The nanobody covered a largely nonpolar patch where a helix lies beside a beta strand and the loop that follows it. This surface belongs to a Clostridiaceae protein of the ribosomal L7Ae/L30e/S12e/gadd45 family, of which the sequence may be just one domain. All structures and outcomes here were computed, and none was measured.

Target: MVEKLPSSRIVGAKQTIKAIKASKVEVVYIAENADQKVIKPIVDCCKEQGVEVITIPTMQKLGLLCNIDVGAATACIIKE

Starting nanobody: EVQLVESGGGLVQAGGSLRLSCAASGFISDVSITYWYRQAPGKEREWVAAITRGGGAKYADSVKGRFTISRDNSKNTVYLQMNSLKPEDTAVYYCNVEQFGPYGRSENYWGQGTQVTVSS

Folding the sequences together gives this model.
Amino acid sequence: MVEKLPSSRIVGAKQTIKAIKASKVEVVYIAENADQKVIKPIVDCCKEQGVEVITIPTMQKLGLLCNIDVGAATACIIKE
Amino acid sequence: EVQLVESGGGLVQAGGSLRLSCAASGFISDVSITYWYRQAPGKEREWVAAITRGGGAKYADSVKGRFTISRDNSKNTVYLQMNSLKPEDTAVYYCNVEQFGPYGRSENYWGQGTQVTVSS
């Protein structure tokens, strides 16, 4: 029996960019209200690499979706 | 299209318990948040609790320790266990699902509400 949980996630802009460039990423999430200096490089990298981007309205909601106690600017799901 | 149906409301004495259900039909994304809200007569709708598909839960201060939100993914249903009920908890309780798609699109779905009445 396998629990299909999104266990292969990375939180944080630096780690997300690294994973995108390594072609390890299935999808990227960004928080719309995050600092654009943090978000713009990630979005640009996703456009260049053809990675899907899902926008979450707030850092608080993205943090909740990542099951952490703080807000998150970005996160990604790693290819299996 | 998603439809939400709340159930489990009713009349209960103070100190009692009720379990609300929010059953969803249709596709619910893994990237979604399900909320419970409530609205008492003459008051603004207020947030009560939230849960993600992964089980992360948050609560309003007024219900912490008394209410527990949970989910059964096999039944596509979210629950609100309400213990130690007070007359102040009397309200119509609404289920809301917010789910996020590509291209910045998000979807919000609401149920019709279920009445909870707590007598003293």

Numbering runs sequentially along each chain, not by an antibody scheme. At the start, binder Val31, Ile33 and Thr52 together covered target Tyr29, Lys61, Leu64 and Leu65, while binder Phe100 lay against target Ile56, Pro57 and Leu65. Salt bridges joined binder Glu98 to target Lys61 and binder Lys58 to target Asp69. Each variant carried two binder mutations and was compared with the incumbent, the best design up to that point.

The first variant combined S32Y in CDR1 with G56F in CDR2. Ser32 had grazed target Leu65, and Gly56 had brushed target Leu64 and Asn67. The pair ranked level with the starting design, which stayed in place. Tyr32 remained peripheral, while Phe56 settled against target Leu64, Asn67 and Ile68, so added contact brought no net gain.

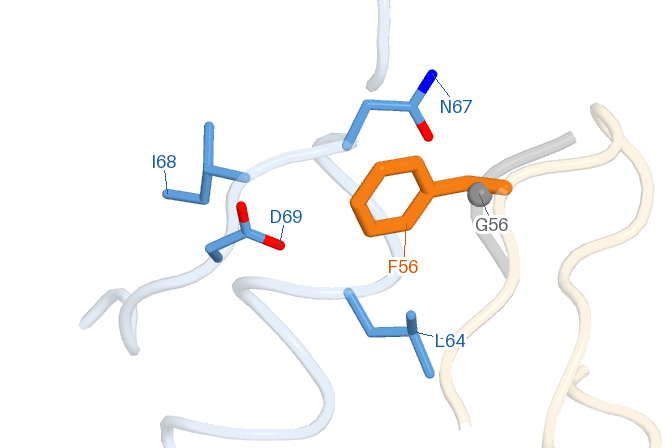
G56F near target Leu64, Asn67, Ile68 and Asp69, with the old side chain gray, the new one orange and target residues blue. In every panel, a dashed line is a polar contact in that particular model; the text follows the consensus of the predictions, so the two can differ.

G101N and P102I changed two CDR3 residues that lightly touched the target strand, Gly101 at Ile54 and Thr55, and Pro102 at Glu52, Val53 and Ile54. This variant scored far below the incumbent. No reliable binding pose emerged. Proline restricts the backbone, so its removal may have loosened the loop, though Asn101 could also be responsible.

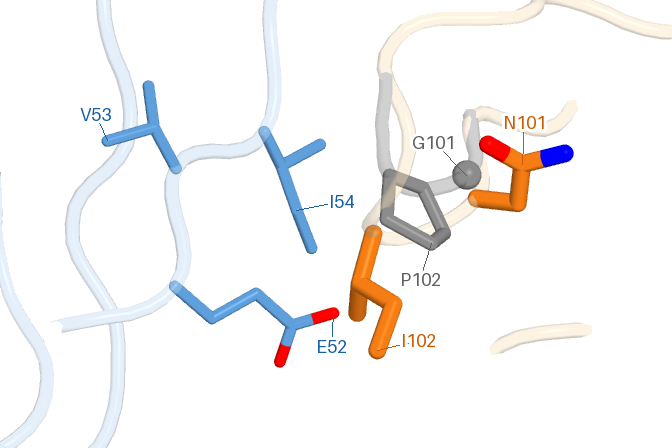
P102I and G101N, laid onto the earlier design's pose, near target Glu52, Val53 and Ile54.

F100Y and G101F also lay in CDR3, where Phe100 rested on target Ile56, Pro57 and Leu65 and Gly101 skimmed the strand. The calculation favored this variant, and it became the incumbent. Tyr100 kept the same partners and Phe101 only grazed target Ile54, but binder Pro102 now pressed against Ile54. The pair may have seated the loop more closely along the strand.

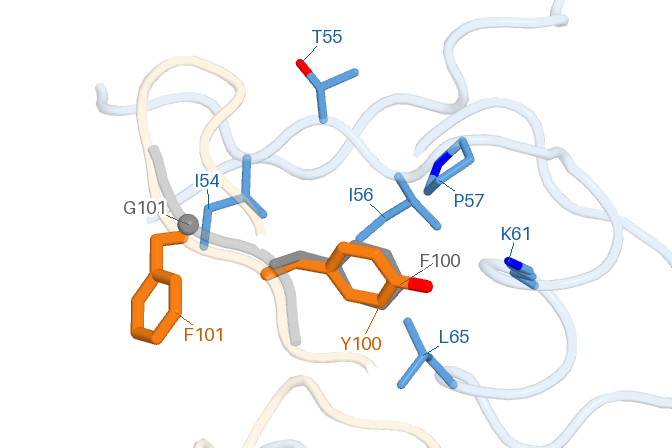
F100Y and G101F with target Ile54, Ile56, Pro57 and Leu65.

Next, I28T altered a CDR1 residue with no consistent target contact, and Y100F removed the hydroxyl from the ring lying on target Ile56, Pro57 and Leu65. The variant ranked worse and was dropped. Phe100 met the same residues and Thr28 stayed clear of the target, so the contacts did not explain the decline.

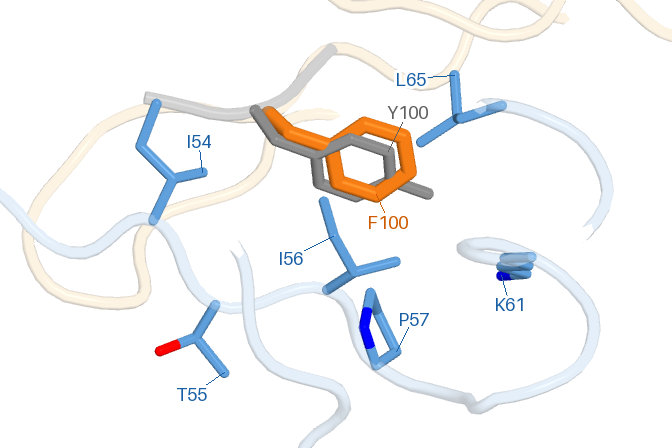
Y100F near target Ile56, Pro57 and Leu65.

Y35I replaced a CDR1 tyrosine that brushed target Lys61, while Y100D replaced the ring on the Ile56, Pro57 and Leu65 patch. The calculation strongly disfavored the result, and could not place the nanobody with confidence. A carboxylate is costly to bury against nonpolar side chains, which makes Asp100 a plausible cause, although the loss of Tyr35 may have contributed.

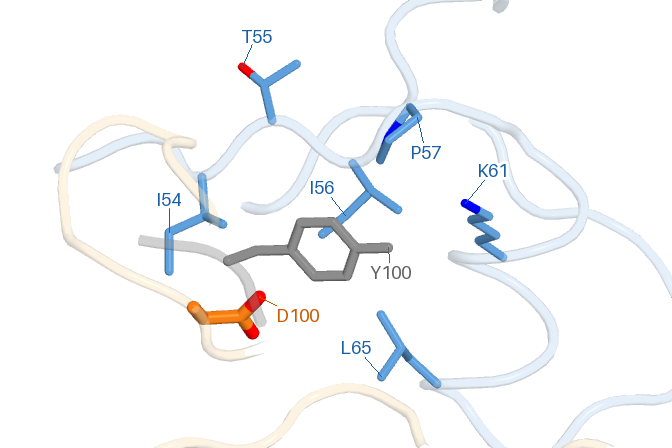
Y100D, laid onto the earlier design's pose, near target Ile56, Pro57 and Leu65.

In CDR3, F101V and G104L changed residues in light contact with target Ile54 and Thr55, respectively. Together they ranked far worse than the incumbent. The complex had no dependable pose. Branched side chains may have prevented a backbone shape that the loop needed, particularly where one replaced glycine.

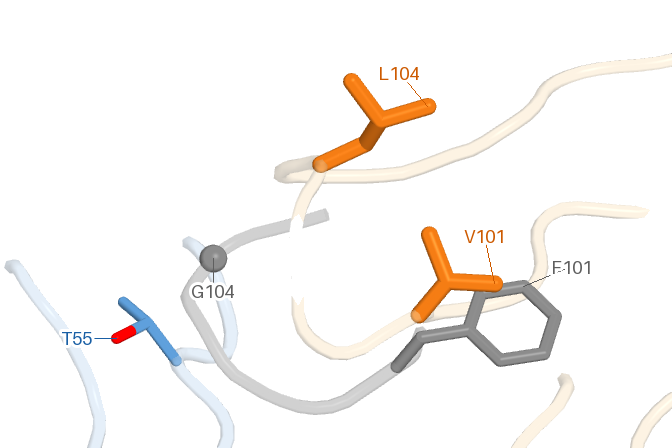
F101V and G104L with target Thr55.

R53V and A57T were both in CDR2. Binder Arg53 had grazed target Glu3 and Lys4, and binder Ala57 had grazed target Leu64. This variant scored above the incumbent and replaced it. Binder Val53 made no lasting contact, and Thr57 still only brushed Leu64. Removing a long, positively charged side chain near target Lys4 may have helped, but the contacts offered no clear explanation.

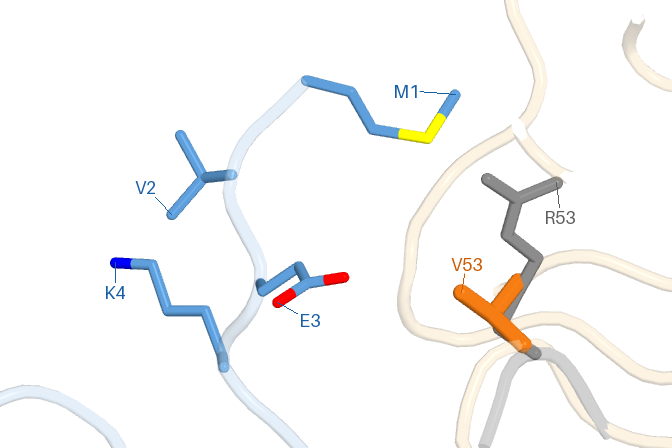
R53V beside target Met1, Val2, Glu3 and Lys4.

D30Q and S32T changed CDR1, where Asp30 lay against target Glu3 and Ser32 skimmed target Leu65. The calculation disfavored the pair. Gln30 lost the Glu3 contact and only glanced off target Val2, while Thr32 behaved like serine. Removing a negative charge beside Glu3 was therefore not sufficient in this pair, perhaps because the longer glutamine fitted poorly.

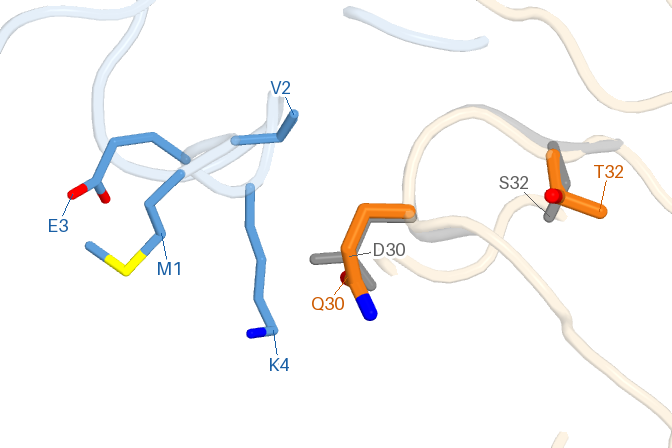
D30Q and S32T with target Met1, Val2, Glu3 and Lys4.

S32W and Y100W put tryptophan in place of the serine near target Leu65 and the tyrosine on target Ile56, Pro57 and Leu65. The variant fell far below the incumbent in score. Trp32 remained marginal, and Trp100 kept Ile56 and Pro57 but exchanged Leu65 for target Lys61. The larger ring may have been too bulky to sit in the same place, though Trp32 could share the blame.

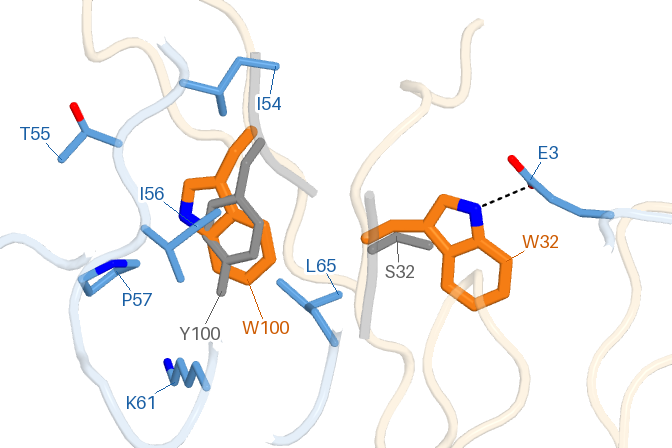
Y100W and S32W with target Ile56, Pro57, Lys61 and Leu65.

I28S changed the CDR1 isoleucine that still lacked a regular partner, and K58I changed a CDR2 lysine that by now only brushed target Gln60 and Leu64. This combination ranked far worse, leaving no trustworthy pose. Such sparse contacts did not account for the result, and an effect on loop shape was one possibility.

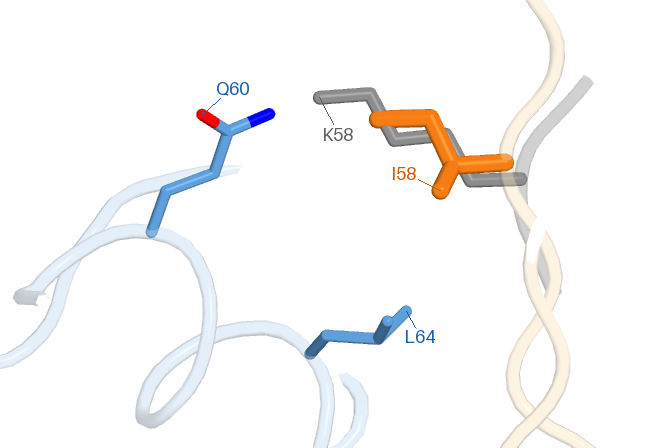
K58I near target Gln60 and Leu64.

S29R and D30S were neighbors in CDR1. Binder Ser29 had no stable contact, and Asp30 sat against target Glu3. The calculation strongly favored this variant, making it the incumbent. Ser30 hydrogen-bonded to Glu3, including through backbone, and nestled against Glu3 and target Leu5, while Arg29 lightly touched target Glu3 and Ile54. Nearby, binder Gly26 and Ile28 gained backbone-to-backbone hydrogen bonds with target Met1, and binder Phe27 came to rest on Glu3.

The likely explanation was that CDR1 could now lie alongside the target's N-terminus. Removing an acid and adding a base suited the negative charge of Glu3, and serine offered a compact hydrogen-bonding group. The two contributions were not separated.

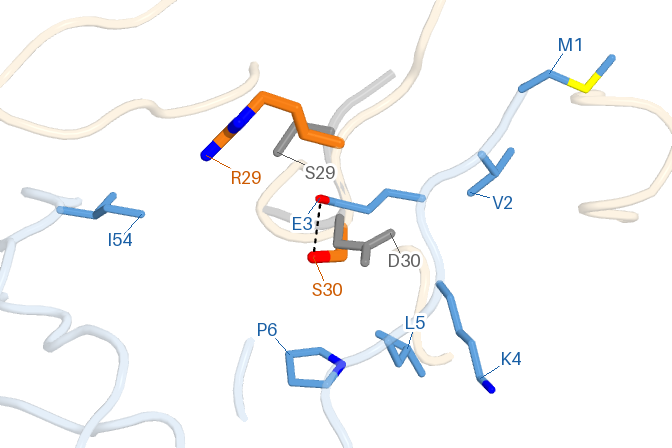
D30S and S29R with target Met1, Glu3, Leu5 and Ile54.

F27L and I28V shortened two CDR1 side chains. Phe27 had lain on target Met1 and Glu3, while Ile28 had touched target Val2 and paired its backbone with Met1 and Glu3. The variant scored far below the incumbent. Neither new residue held a consistent contact. Although the substitutions were conservative, the larger side chains may have been needed to keep the two backbones aligned.

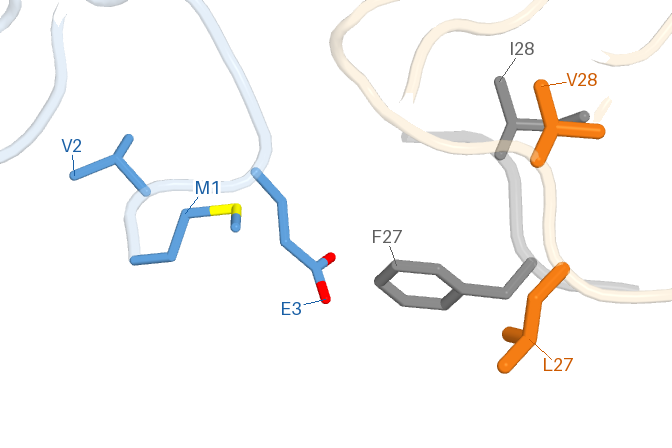
I28V and F27L beside target Met1, Val2 and Glu3.

S30K replaced the serine bonded to target Glu3 and resting on Leu5, and F101L replaced the ring that skimmed target Ile54 and Thr55. The pair was heavily disfavored by the calculation. Lys30 kept the backbone bond, touched Glu3 and Leu5 and reached target Pro6, but lost the other hydrogen bond. Leu101 still grazed Ile54, and binder Val31 gained contact with target Leu65.

Elsewhere, binder Asn73 left target Val2, binder Pro102 left target Ile54, and binder Tyr103 lost its backbone bond to target Val53. These scattered losses suggested a shifted interface, which either mutation could have caused.

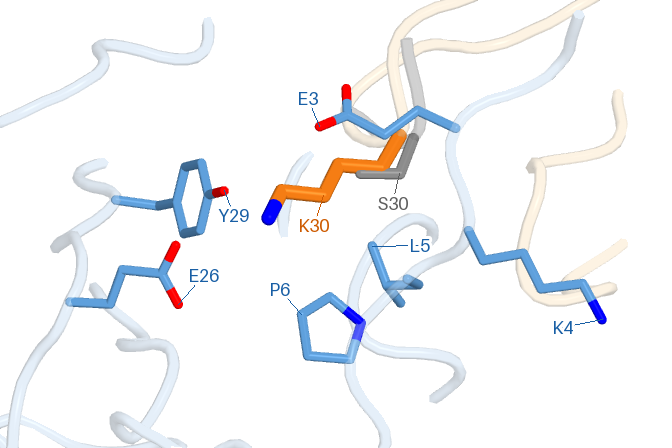
S30K with target Glu3, Lys4, Leu5 and Pro6.

S32Y was then paired with T57A, at positions that lightly touched target Leu65 and Leu64, respectively. This variant ranked far worse. Tyr32 still only grazed Leu65, and Ala57 lost contact. Binder Val53 and Lys58 settled on target Lys4 and Leu64, but binder Gly26 and Phe27 let go of the N-terminus. S32Y had appeared earlier in a neutral pair, so either Thr57 mattered or tyrosine conflicted with the newer CDR1 arrangement.

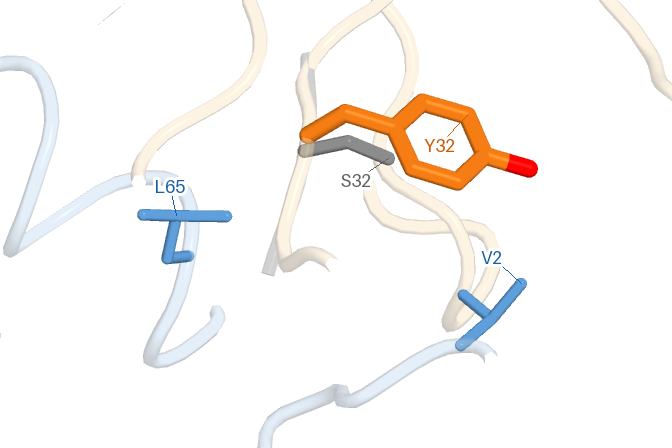
S32Y with target Val2 and Leu65.

S30A removed the hydroxyl from the serine bonded to target Glu3, and Y100K replaced the ring on target Ile56, Pro57 and Leu65. The variant scored far lower than the incumbent, and its placement was uncertain. Alanine has no side-chain hydrogen bond to offer, and lysine would bring charge to a nonpolar patch near target Lys61, so both anchors may have suffered.

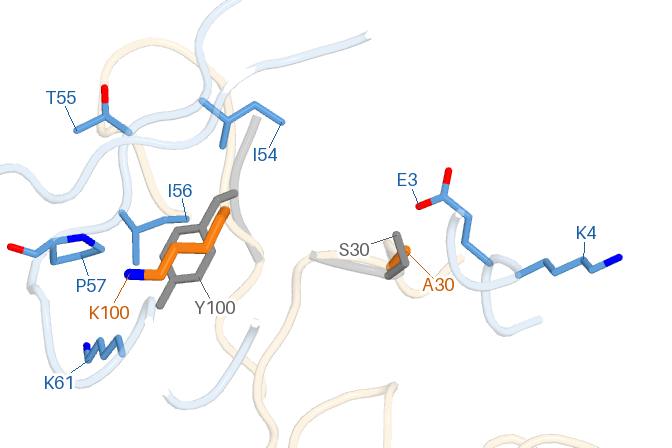
S30A and Y100K, laid onto the earlier design's pose, near target Glu3, Ile56, Pro57 and Lys61.

T52G and Y100G removed the side chains of binder Thr52, which lay on target Leu64 and Leu65, and Tyr100, which covered target Ile56, Pro57 and Leu65. The calculation strongly disfavored this pair and produced no convincing pose. The glycines probably left the nonpolar patch uncovered and made both loops more flexible.

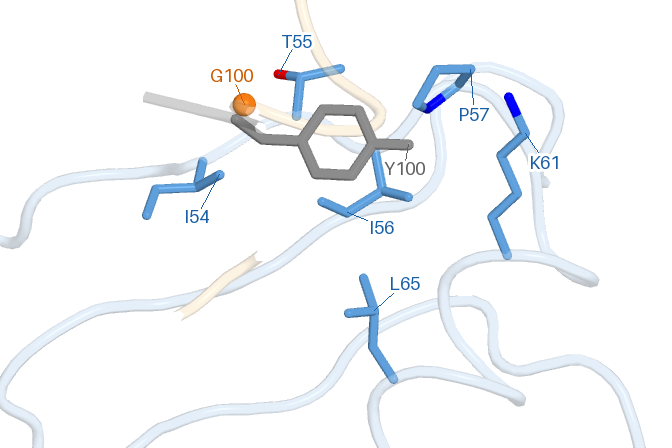
Y100G, laid onto the earlier design's pose, near target Ile56, Pro57 and Leu65.

The best design overall carried F100Y, G101F, R53V, A57T, S29R and D30S. It ranked far better than the start and had a confidently predicted interface.

Final nanobody: EVQLVESGGGLVQAGGSLRLSCAASGFIRSVSITYWYRQAPGKEREWVAAITVGGGTKYADSVKGRFTISRDNSKNTVYLQMNSLKPEDTAVYYCNVEQYFPYGRSENYWGQGTQVTVSS

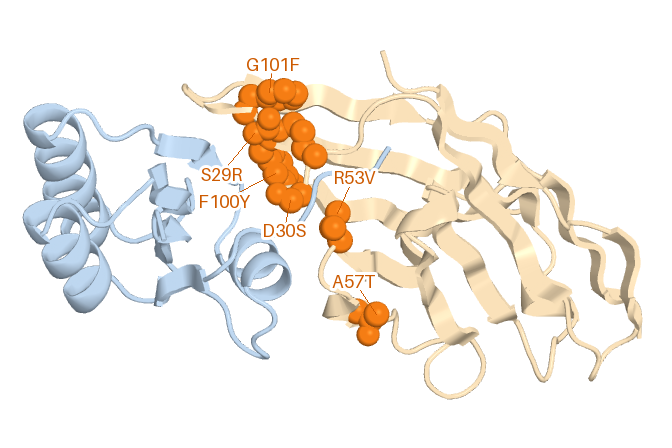
The final complex, with the target pale blue, the binder pale orange and side chains that differ from the start as orange spheres.

On the target's helix and neighboring patch, the predictions favored nonpolar cover. Binder Ile33 and Thr52 lay over target Leu64 and Leu65, binder Val31 met target Tyr29 and Ile54, and binder Glu98 supplied an acid for target Lys61. Position 100 appeared to need a single aromatic ring, tyrosine in the best design, over target Ile56, Pro57 and Leu65. Along the strand, binder Pro102 rested on target Glu52 and Ile54, and the Tyr103 backbone bonded to target Val53.

At the target's N-terminus, the predictions favored backbone pairing through binder Gly26 and Ile28, with full-sized hydrophobic side chains at 27 and 28. A small hydroxyl-bearing residue at 30, accompanied by Arg29, suited target Glu3. Binder Val53 contacted target Val2 and Leu5, and framework Asn73 and Asn76 also met Val2.

The calculations argued against charge, glycine or tryptophan at binder position 100, long side chains at 30, shortening 27 and 28, and disturbing residues 101, 102 and 104 of the final CDR3. Added bulk at 32 brought no predicted benefit. Because all mutations came in pairs, these preferences remain inferences about individual positions.